Engineer: The target is a phasin domain-containing protein from Alphaproteobacteria: MDKKIADQLTELSQKMMDTVTTLQKINDRTVQDLAKQQLEAAENFIKSGSEQMKNMGNIKTVQDAVSNQAELASEVGKMILSNAQKSMEVLTRGQAELKNLIDQNIKELMERAKTGGK

The starting design is a 94-residue minibinder: SSEEERASSIINLLGALAGAVFLKVYTNGINREEKLEIIEYSSEELKEYGVSEDVIKRVVELAVRIGEAAKRGDLEEARRLINELMEVFAKVVS

The two are predicted to dock like this:
């Protein structure tokens, strides 16, 4: 087999494998970032739960119980929304990286197809 | 040489085909109708280079499997299939 053709096949093989590897790296990083965000959210829930345990010790009236319930509901709602927002940012960043890699590969494939005729 | 240029062109075109199919599978999956359309279109486009429909079917099949392996994160299988694809390319131009 001609050295030029052998080099061309080697380059193509490496380029295809590099694309596969990079897709995996982007997905792995996105999963890791999402897991990290879930751990941070869990830590915040634990801290909030500890504070609510202390507040429960101060409940002396029905009015205190109603106020504590409202504060807990508001705090939990804020934590759920914050985690959803940050998780969406992680997923959006991962999707943008995947889109950029895919767009770059499509562009290269279109260029290859043009020079393959010439 | 003219023979070398023809071989290089065939590899470029088959590489582009394999890459397009691989990425199609990775992003959206591929159904039987889409695969057949790609094979038919590619056969017409590569007719002047003397590339058989059987070769194109093989290239598309391997590209589909590469895309599926990539979706699973099975890098070992993807490498094996890419190597197999390169053997097909080498045979076509030998």
């Amino acid at each position: 087999m001609d050295k030029k053709i052998a080099d061309q096949l080697t380059e193509l093989s490496q380029k295809m494998m590099d694309t596969v590897t990079t897709l995996q790296k982007i997905n792995d990083r996105t999963v890791q970032d999402l897991a990290k965000q879930q751990l941070e959210a869990a830590e915040n829930f634990i801290k909030s739960g500890s504070e609510q345990m202390k507040n429960m010790g101060n409940i002396k009236t029905v009015q205190d119980a109603v106020s504590n319930q409202a504060e807990l509901a508001s705090e939990v709602g804020k934590m759920i929304l914050s985690n959803a927002q940050k998780s969406m940012e992680v997923l959006t960043r991962g999707q943008a990286e995947l889109k950029n890699l895919i767009d770059q590969n499509i562009k290269e494939l279109m260029e290859r197809a043009k020079t393959g005729g010439k | 040489s003219s023979e070398e240029e023809r071989a290089s062109s065939i590899i470029n075109l088959l590489g582009a085909l394999a890459g397009a199919v691989f990425l199609k599978v990775y992003t959206n999956g591929i159904n039987r109708e889409e695969k057949l359309e790609i094979i038919e279109y590619s056969s017409e486009e590569l007719k002047e280079y003397g590339v058989s429909e059987d070769v194109i079917k093989r290239v598309v099949e391997l590209a589909v499997r590469i895309g599926e392996a990539a979706k699973r994160g099975d890098l070992e299988e993807a490498r094996r299939l890419i190597n197999e694809l390169m053997e097909v390319f080498a045979k076509v131009v030998s």

How does it sit?

Analyst: Binder helix 1 lies against helices from both ends of the target, with I11 on target I5, Q8 and L9, and F22 on target T19, V20 and L23. From helix 4, binder I82, L85, M86 and F89 cover a mostly nonpolar strip that includes target L9, L12, M16 and M17. All structures here are computed models, and the binding outcomes are predictions drawn from them, with nothing measured.

Engineer: Does E34K weaken or strengthen the association with the target?

Analyst: It is predicted to strengthen it. Binder E34, in helix 2, has no stable contact, whereas lysine rests against target I106, plausibly through its longer hydrocarbon stem. Binder I30 also reaches target K99 and I102, and binder N31 hydrogen-bonds to target D103, though binder S9 loses its bond to target G116. This design becomes the current lead.

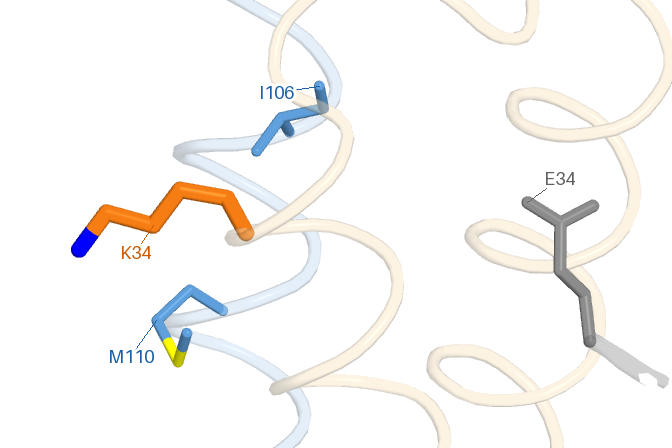
E34K near target I106 and M110, with the old binder laid onto the new pose, the old side chain gray, the new one orange and target residues blue. Dashes in these pictures mark polar contacts in a single prediction; the description keeps to bonds found in a majority of the models.

Engineer: Which direction does binding move with E4A, A7F, E37V and Y41W together?

Analyst: Predicted binding stays flat. In helix 1, alanine removes a like charge near target D2 but gives up packing, and phenylalanine meets target I5 just as alanine does. In helix 2, tryptophan adds a hydrogen bond to the target's A113 backbone, while valine loses target M110. Gains and losses may cancel, and none of these is kept.

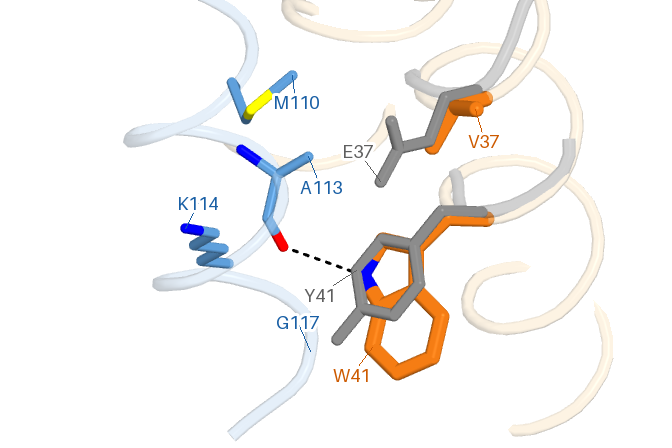
Y41W and E37V with target M110, A113, K114 and G117.

Engineer: Does N12D improve recognition of the target?

Analyst: No, predicted recognition is unaffected. Aspartate in helix 1 keeps asparagine's hydrogen bond to target Q8 and its contact with target R112, adding a salt bridge to that arginine. The cost of pulling charges from water may offset the attraction. The current lead stands.

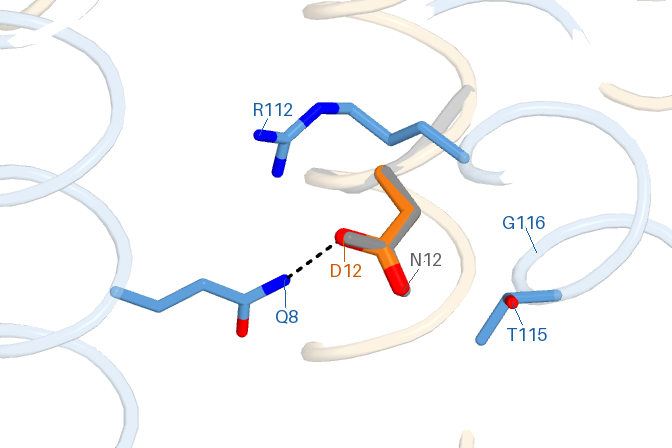
N12D with target Q8, R112, T115 and G116.

Engineer: Should I expect E45K to leave binding intact, or change it?

Analyst: Expect it to stay intact. Glutamate and lysine both lie against target G117 from helix 2, and neither forms a salt bridge, so charge seems to matter little here. The replacement is not kept.

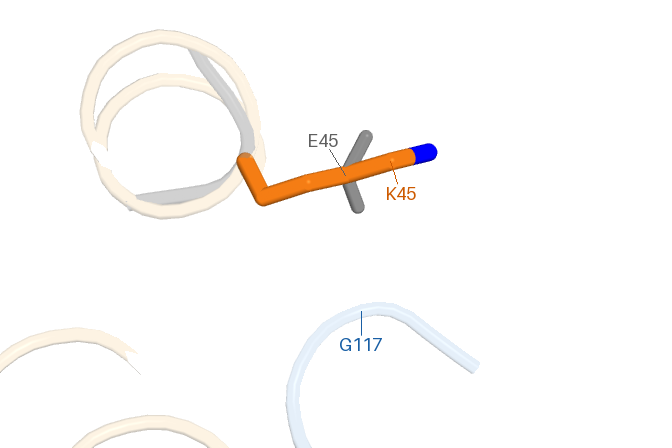
E45K beside target G117.

Engineer: Do I11Y, G15V, I82S and F89V improve complementarity at the interface?

Analyst: No, predicted binding worsens. Tyrosine gains target L12 and a bond to the Q8 backbone but leaves I5 and L9, while binder S8 loses its bonds to target Q8. Valine at 15 meets target R112. In helix 4, serine at 82 loses packing on target S13, and valine at 89 offers target L9 and L12 a smaller surface. Poorer nonpolar packing is a likely cause, but no single replacement can be blamed. All are dropped.

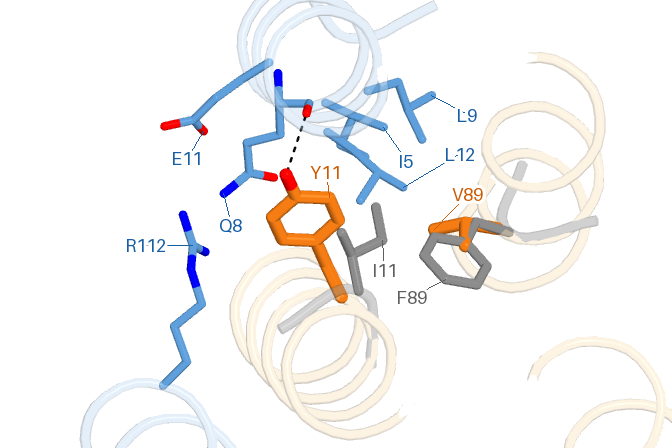
I11Y and F89V with target I5, Q8, L9, L12 and neighboring residues.

Engineer: Is the L75A variant a weaker or stronger partner?

Analyst: Apparently neither, in the predictions. Leucine in helix 4 rests on target M17, which alanine only grazes, while binder A78 picks up target V20. The leucine seems dispensable, but the current lead is unchanged.

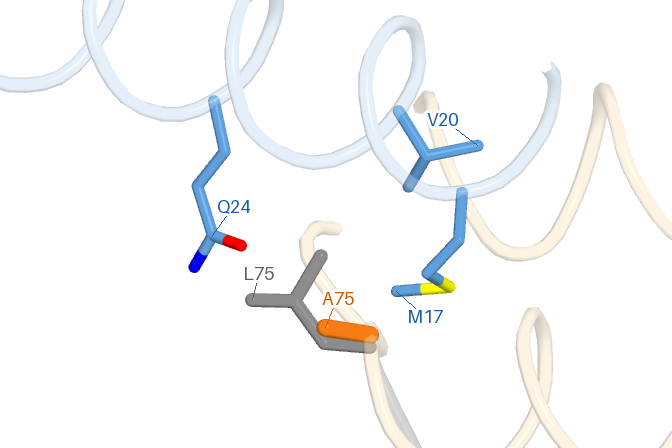
L75A with target M17, V20 and Q24.

Engineer: Do N12D, K24Y, I30E and V64D weaken or strengthen the association?

Analyst: They strengthen the predicted association. Aspartate at 12 again adds a salt bridge to target R112. Positions 24 in helix 1 and 64 in helix 3 have no lasting target contact before or after. In the loop, I30E gives up target K99 and I102, and binder N31 loses its bond to target D103. Since N12D alone is neutral, the gain seems to need something from the other replacements, and the contacts do not explain it. All four join E34K in the current lead.

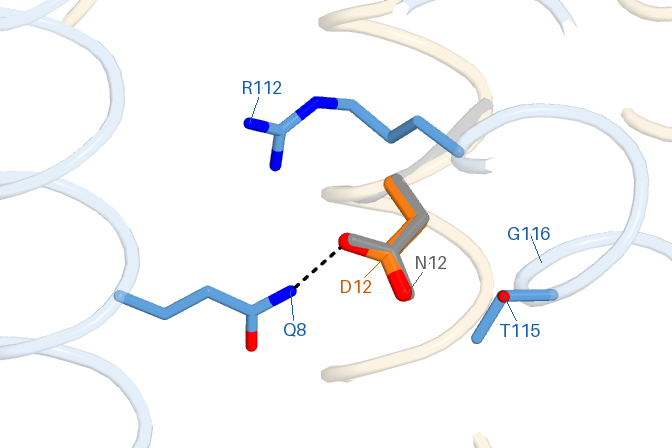
N12D in this combination, with target Q8, R112, T115 and G116.

Engineer: Which way does binding move with I11Y, D12Q, K34F and G73E?

Analyst: Sharply downward, by prediction. The model cannot place this binder reliably, so the new contacts are unknown. The replacements alter I11's packing on target I5, Q8 and L9, remove the charge paired with target R112, swap the lysine on target I106, and put glutamate in a loop near target Q24. Any could contribute, and none is kept.

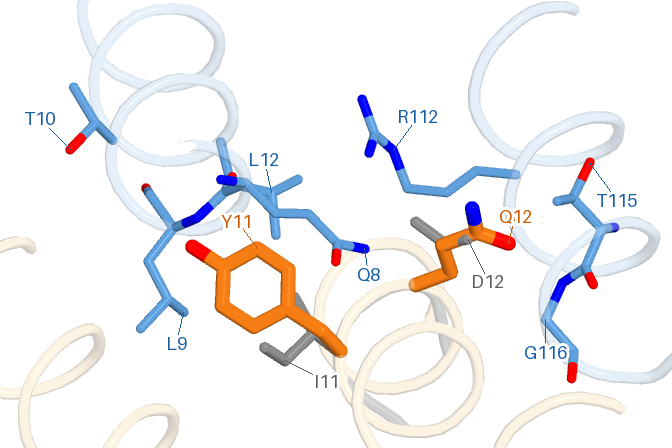
I11Y and D12Q laid onto the earlier design's pose, near target Q8, L9, L12 and R112.

Engineer: Do I11R, L13I, E37Y and F89H improve recognition?

Analyst: No, predicted recognition is far worse, again without a trustworthy binding arrangement. In the current lead, binder I11 and F89 share target L9, binder L13 lies on target A113, G116 and G117, and binder E37 meets target M110. Arginine and histidine would bring polar groups to a leucine-rich patch, a plausible but unseparated cause. The current lead stays.

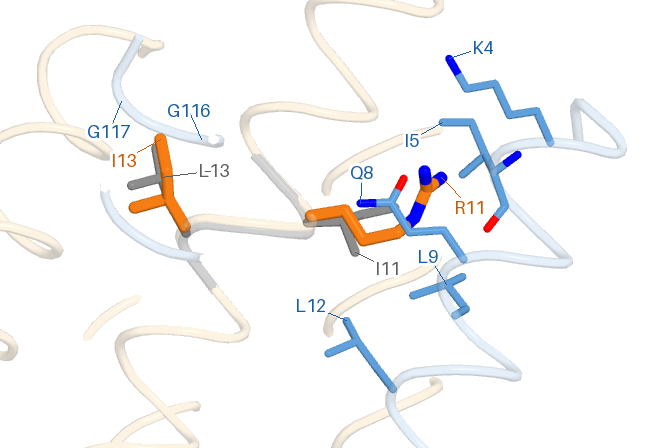
I11R and L13I laid onto the earlier design's pose, near target I5, Q8, L9, G116 and G117.

Engineer: Should I expect L23F to leave binding intact, or change it?

Analyst: Modelled binding is left intact. This helix 1 leucine packs against target N105, and phenylalanine adds target T19, I102, I106 and L109, while binder A70 loses target V20. The site appears to have room for a ring without rewarding it, so leucine stays.

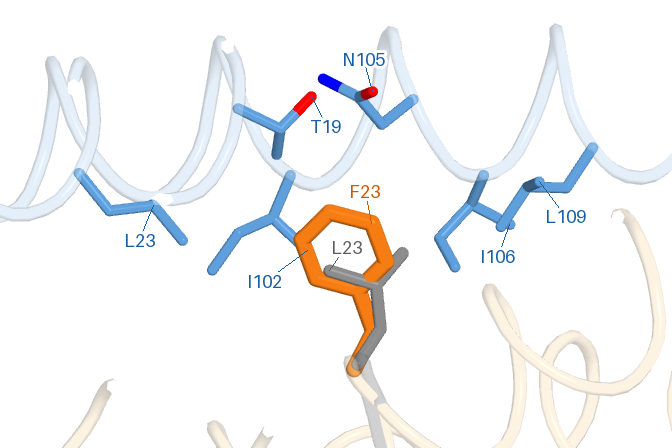
L23F with target T19, L23, I102, N105, I106 and L109.

Engineer: Does S8E improve complementarity?

Analyst: No, predicted binding is unchanged. Glutamate in helix 1 keeps the backbone hydrogen bond to target Q8, but trades serine's side-chain bond for a salt bridge to target K4 and packing on K4, I5 and Q8. The exchange seems even, and serine stays.

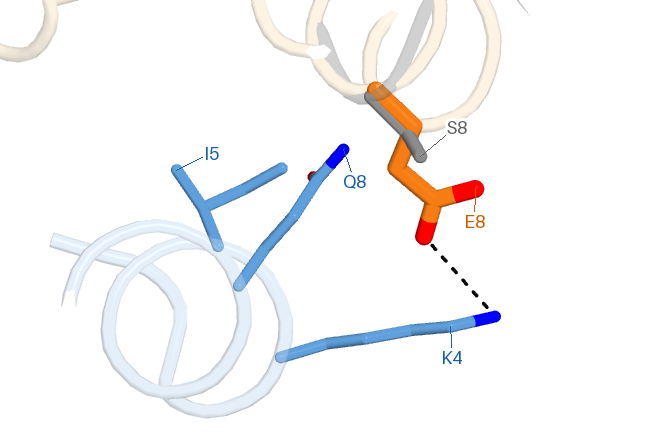
S8E with target K4, I5 and Q8.

Engineer: With A20W, I66F, R79Y and L85N, is the binder a weaker or stronger partner?

Analyst: Weaker, the predictions suggest. Alanine at 20 only brushes target L109, whereas tryptophan presses on I106 and L109. Meanwhile binder K34 loses target I106 and binder L13 loses target A113, so the ring may displace its neighbors. Position 66 stays marginal, tyrosine at 79 keeps target M17 and adds a bond to T21, and asparagine at 85 loses target M16. Their effects cannot be separated, and all are dropped.

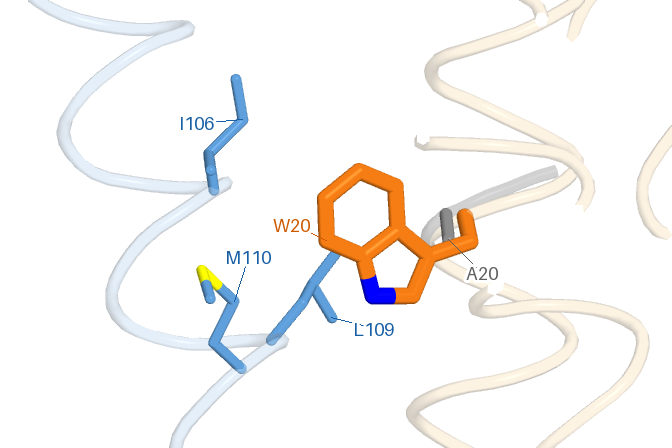
A20W with target I106, L109 and M110.

Engineer: Do A7D, S8A, G15K and E45R weaken or strengthen the association?

Analyst: They are predicted to weaken it. Aspartate puts a charge against nonpolar target I5, alanine loses serine's bonds to target Q8, and arginine leaves target G117. Binder G15 hardly meets the target, while lysine there reaches target L12 and L109 and pairs with E108, but sits near the target's positive K15 and R112. Repulsion and lost hydrogen bonds may both contribute. The current lead holds.

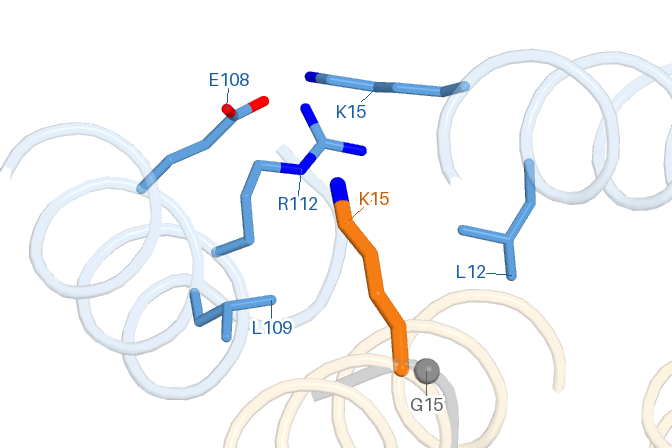
G15K with target L12, K15, E108, L109 and R112.

Engineer: Where does binding move with L85I?

Analyst: Nowhere, by prediction. Isoleucine in helix 4 loses leucine's contact with target M16, but binder M86 picks up that methionine while leaving target L9. This suggests that a neighbor can cover for position 85. Leucine is retained.

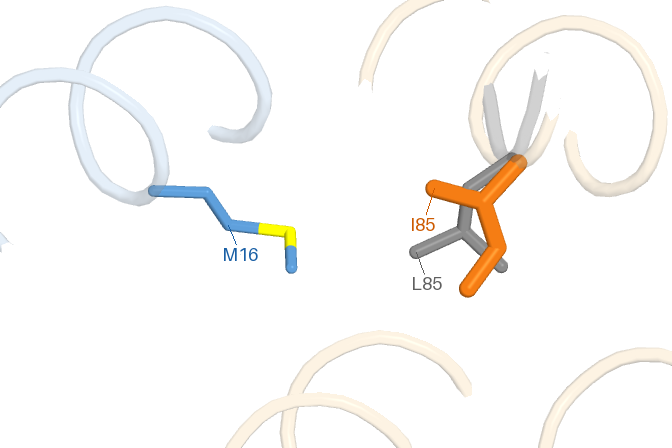
L85I beside target M16.

Engineer: Does S9L improve recognition?

Analyst: No, modelled recognition is about the same. Serine in helix 1 hydrogen-bonds to the target's G116 backbone, whereas leucine lies against target T115 and G116. Packing may make up for the lost bond. The replacement is not kept.

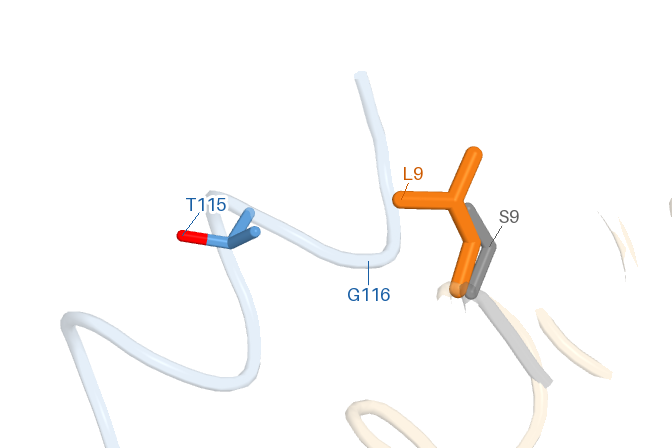
S9L with target T115 and G116.

Engineer: Should I expect L75G to preserve binding, or change it?

Analyst: Expect it to be preserved. In the current lead this leucine rests on target Q24, which glycine scarcely reaches. The backbone of binder G73 now bonds to that glutamine, and binder A78 meets target V20, though a few other contacts fade. As with alanine, the side chain seems unnecessary, but removing it gains nothing, so it stays.

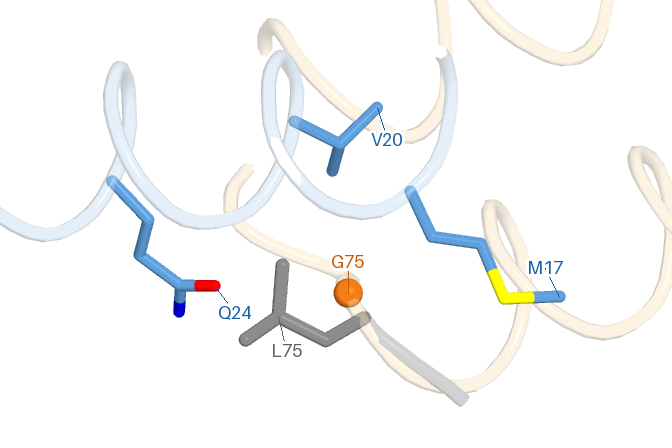
L75G with target M17, V20 and Q24.

Engineer: Does I66Y improve complementarity?

Analyst: No, computed binding is unchanged. Isoleucine in helix 3 only skims target M16 and V20, while tyrosine packs against both and bonds to the M16 backbone. Binder L85 loses that methionine, so one contact may simply substitute for another. The current lead stands.

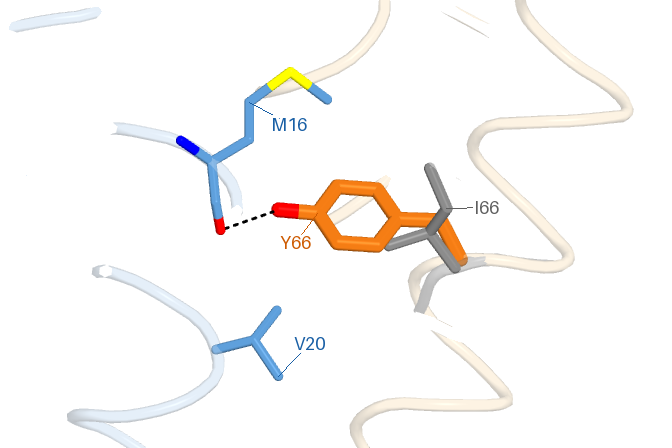
I66Y with target M16 and V20.

Engineer: Which design is best overall?

Analyst: The one carrying N12D, K24Y, I30E, E34K and V64D. It is predicted to bind far better than the start, with a confidently modelled interface.

Its sequence is: SSEEERASSIIDLLGALAGAVFLYVYTNGENREKKLEIIEYSSEELKEYGVSEDVIKRVVELADRIGEAAKRGDLEEARRLINELMEVFAKVVS

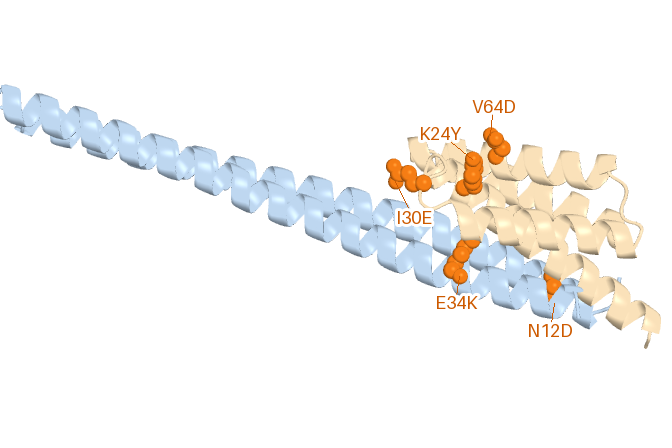
The whole final complex, with the target pale blue, the binder pale orange and side chains that differ from the start as orange spheres.

Engineer: What does this target want from a binder?

Analyst: The predictions favor nonpolar cover for target I5, L9, L12, M16 and M17, supplied by binder I11, I82, M86 and F89. Binder F22 and Y26 extend it to target V20 and L23, and binder L13 and Y41 lie on target A113 and G117. Lysine at binder 34, against target I106, is the only replacement that helps on its own. Polar side chains at binder 8 and 12 suit target Q8 and R112, although aspartate at 12 accompanies a gain only alongside K24Y, I30E and V64D.

The predictions also favor keeping isoleucine at binder 11, phenylalanine at 89 and glycine at 15, and avoiding tryptophan at 20. Every design that alters these fares worse, though always with other replacements present. Binder positions 9, 23, 45, 66, 75 and 85 tolerate the single replacements tried, and an extra salt bridge or a larger ring does not by itself bring better predicted binding.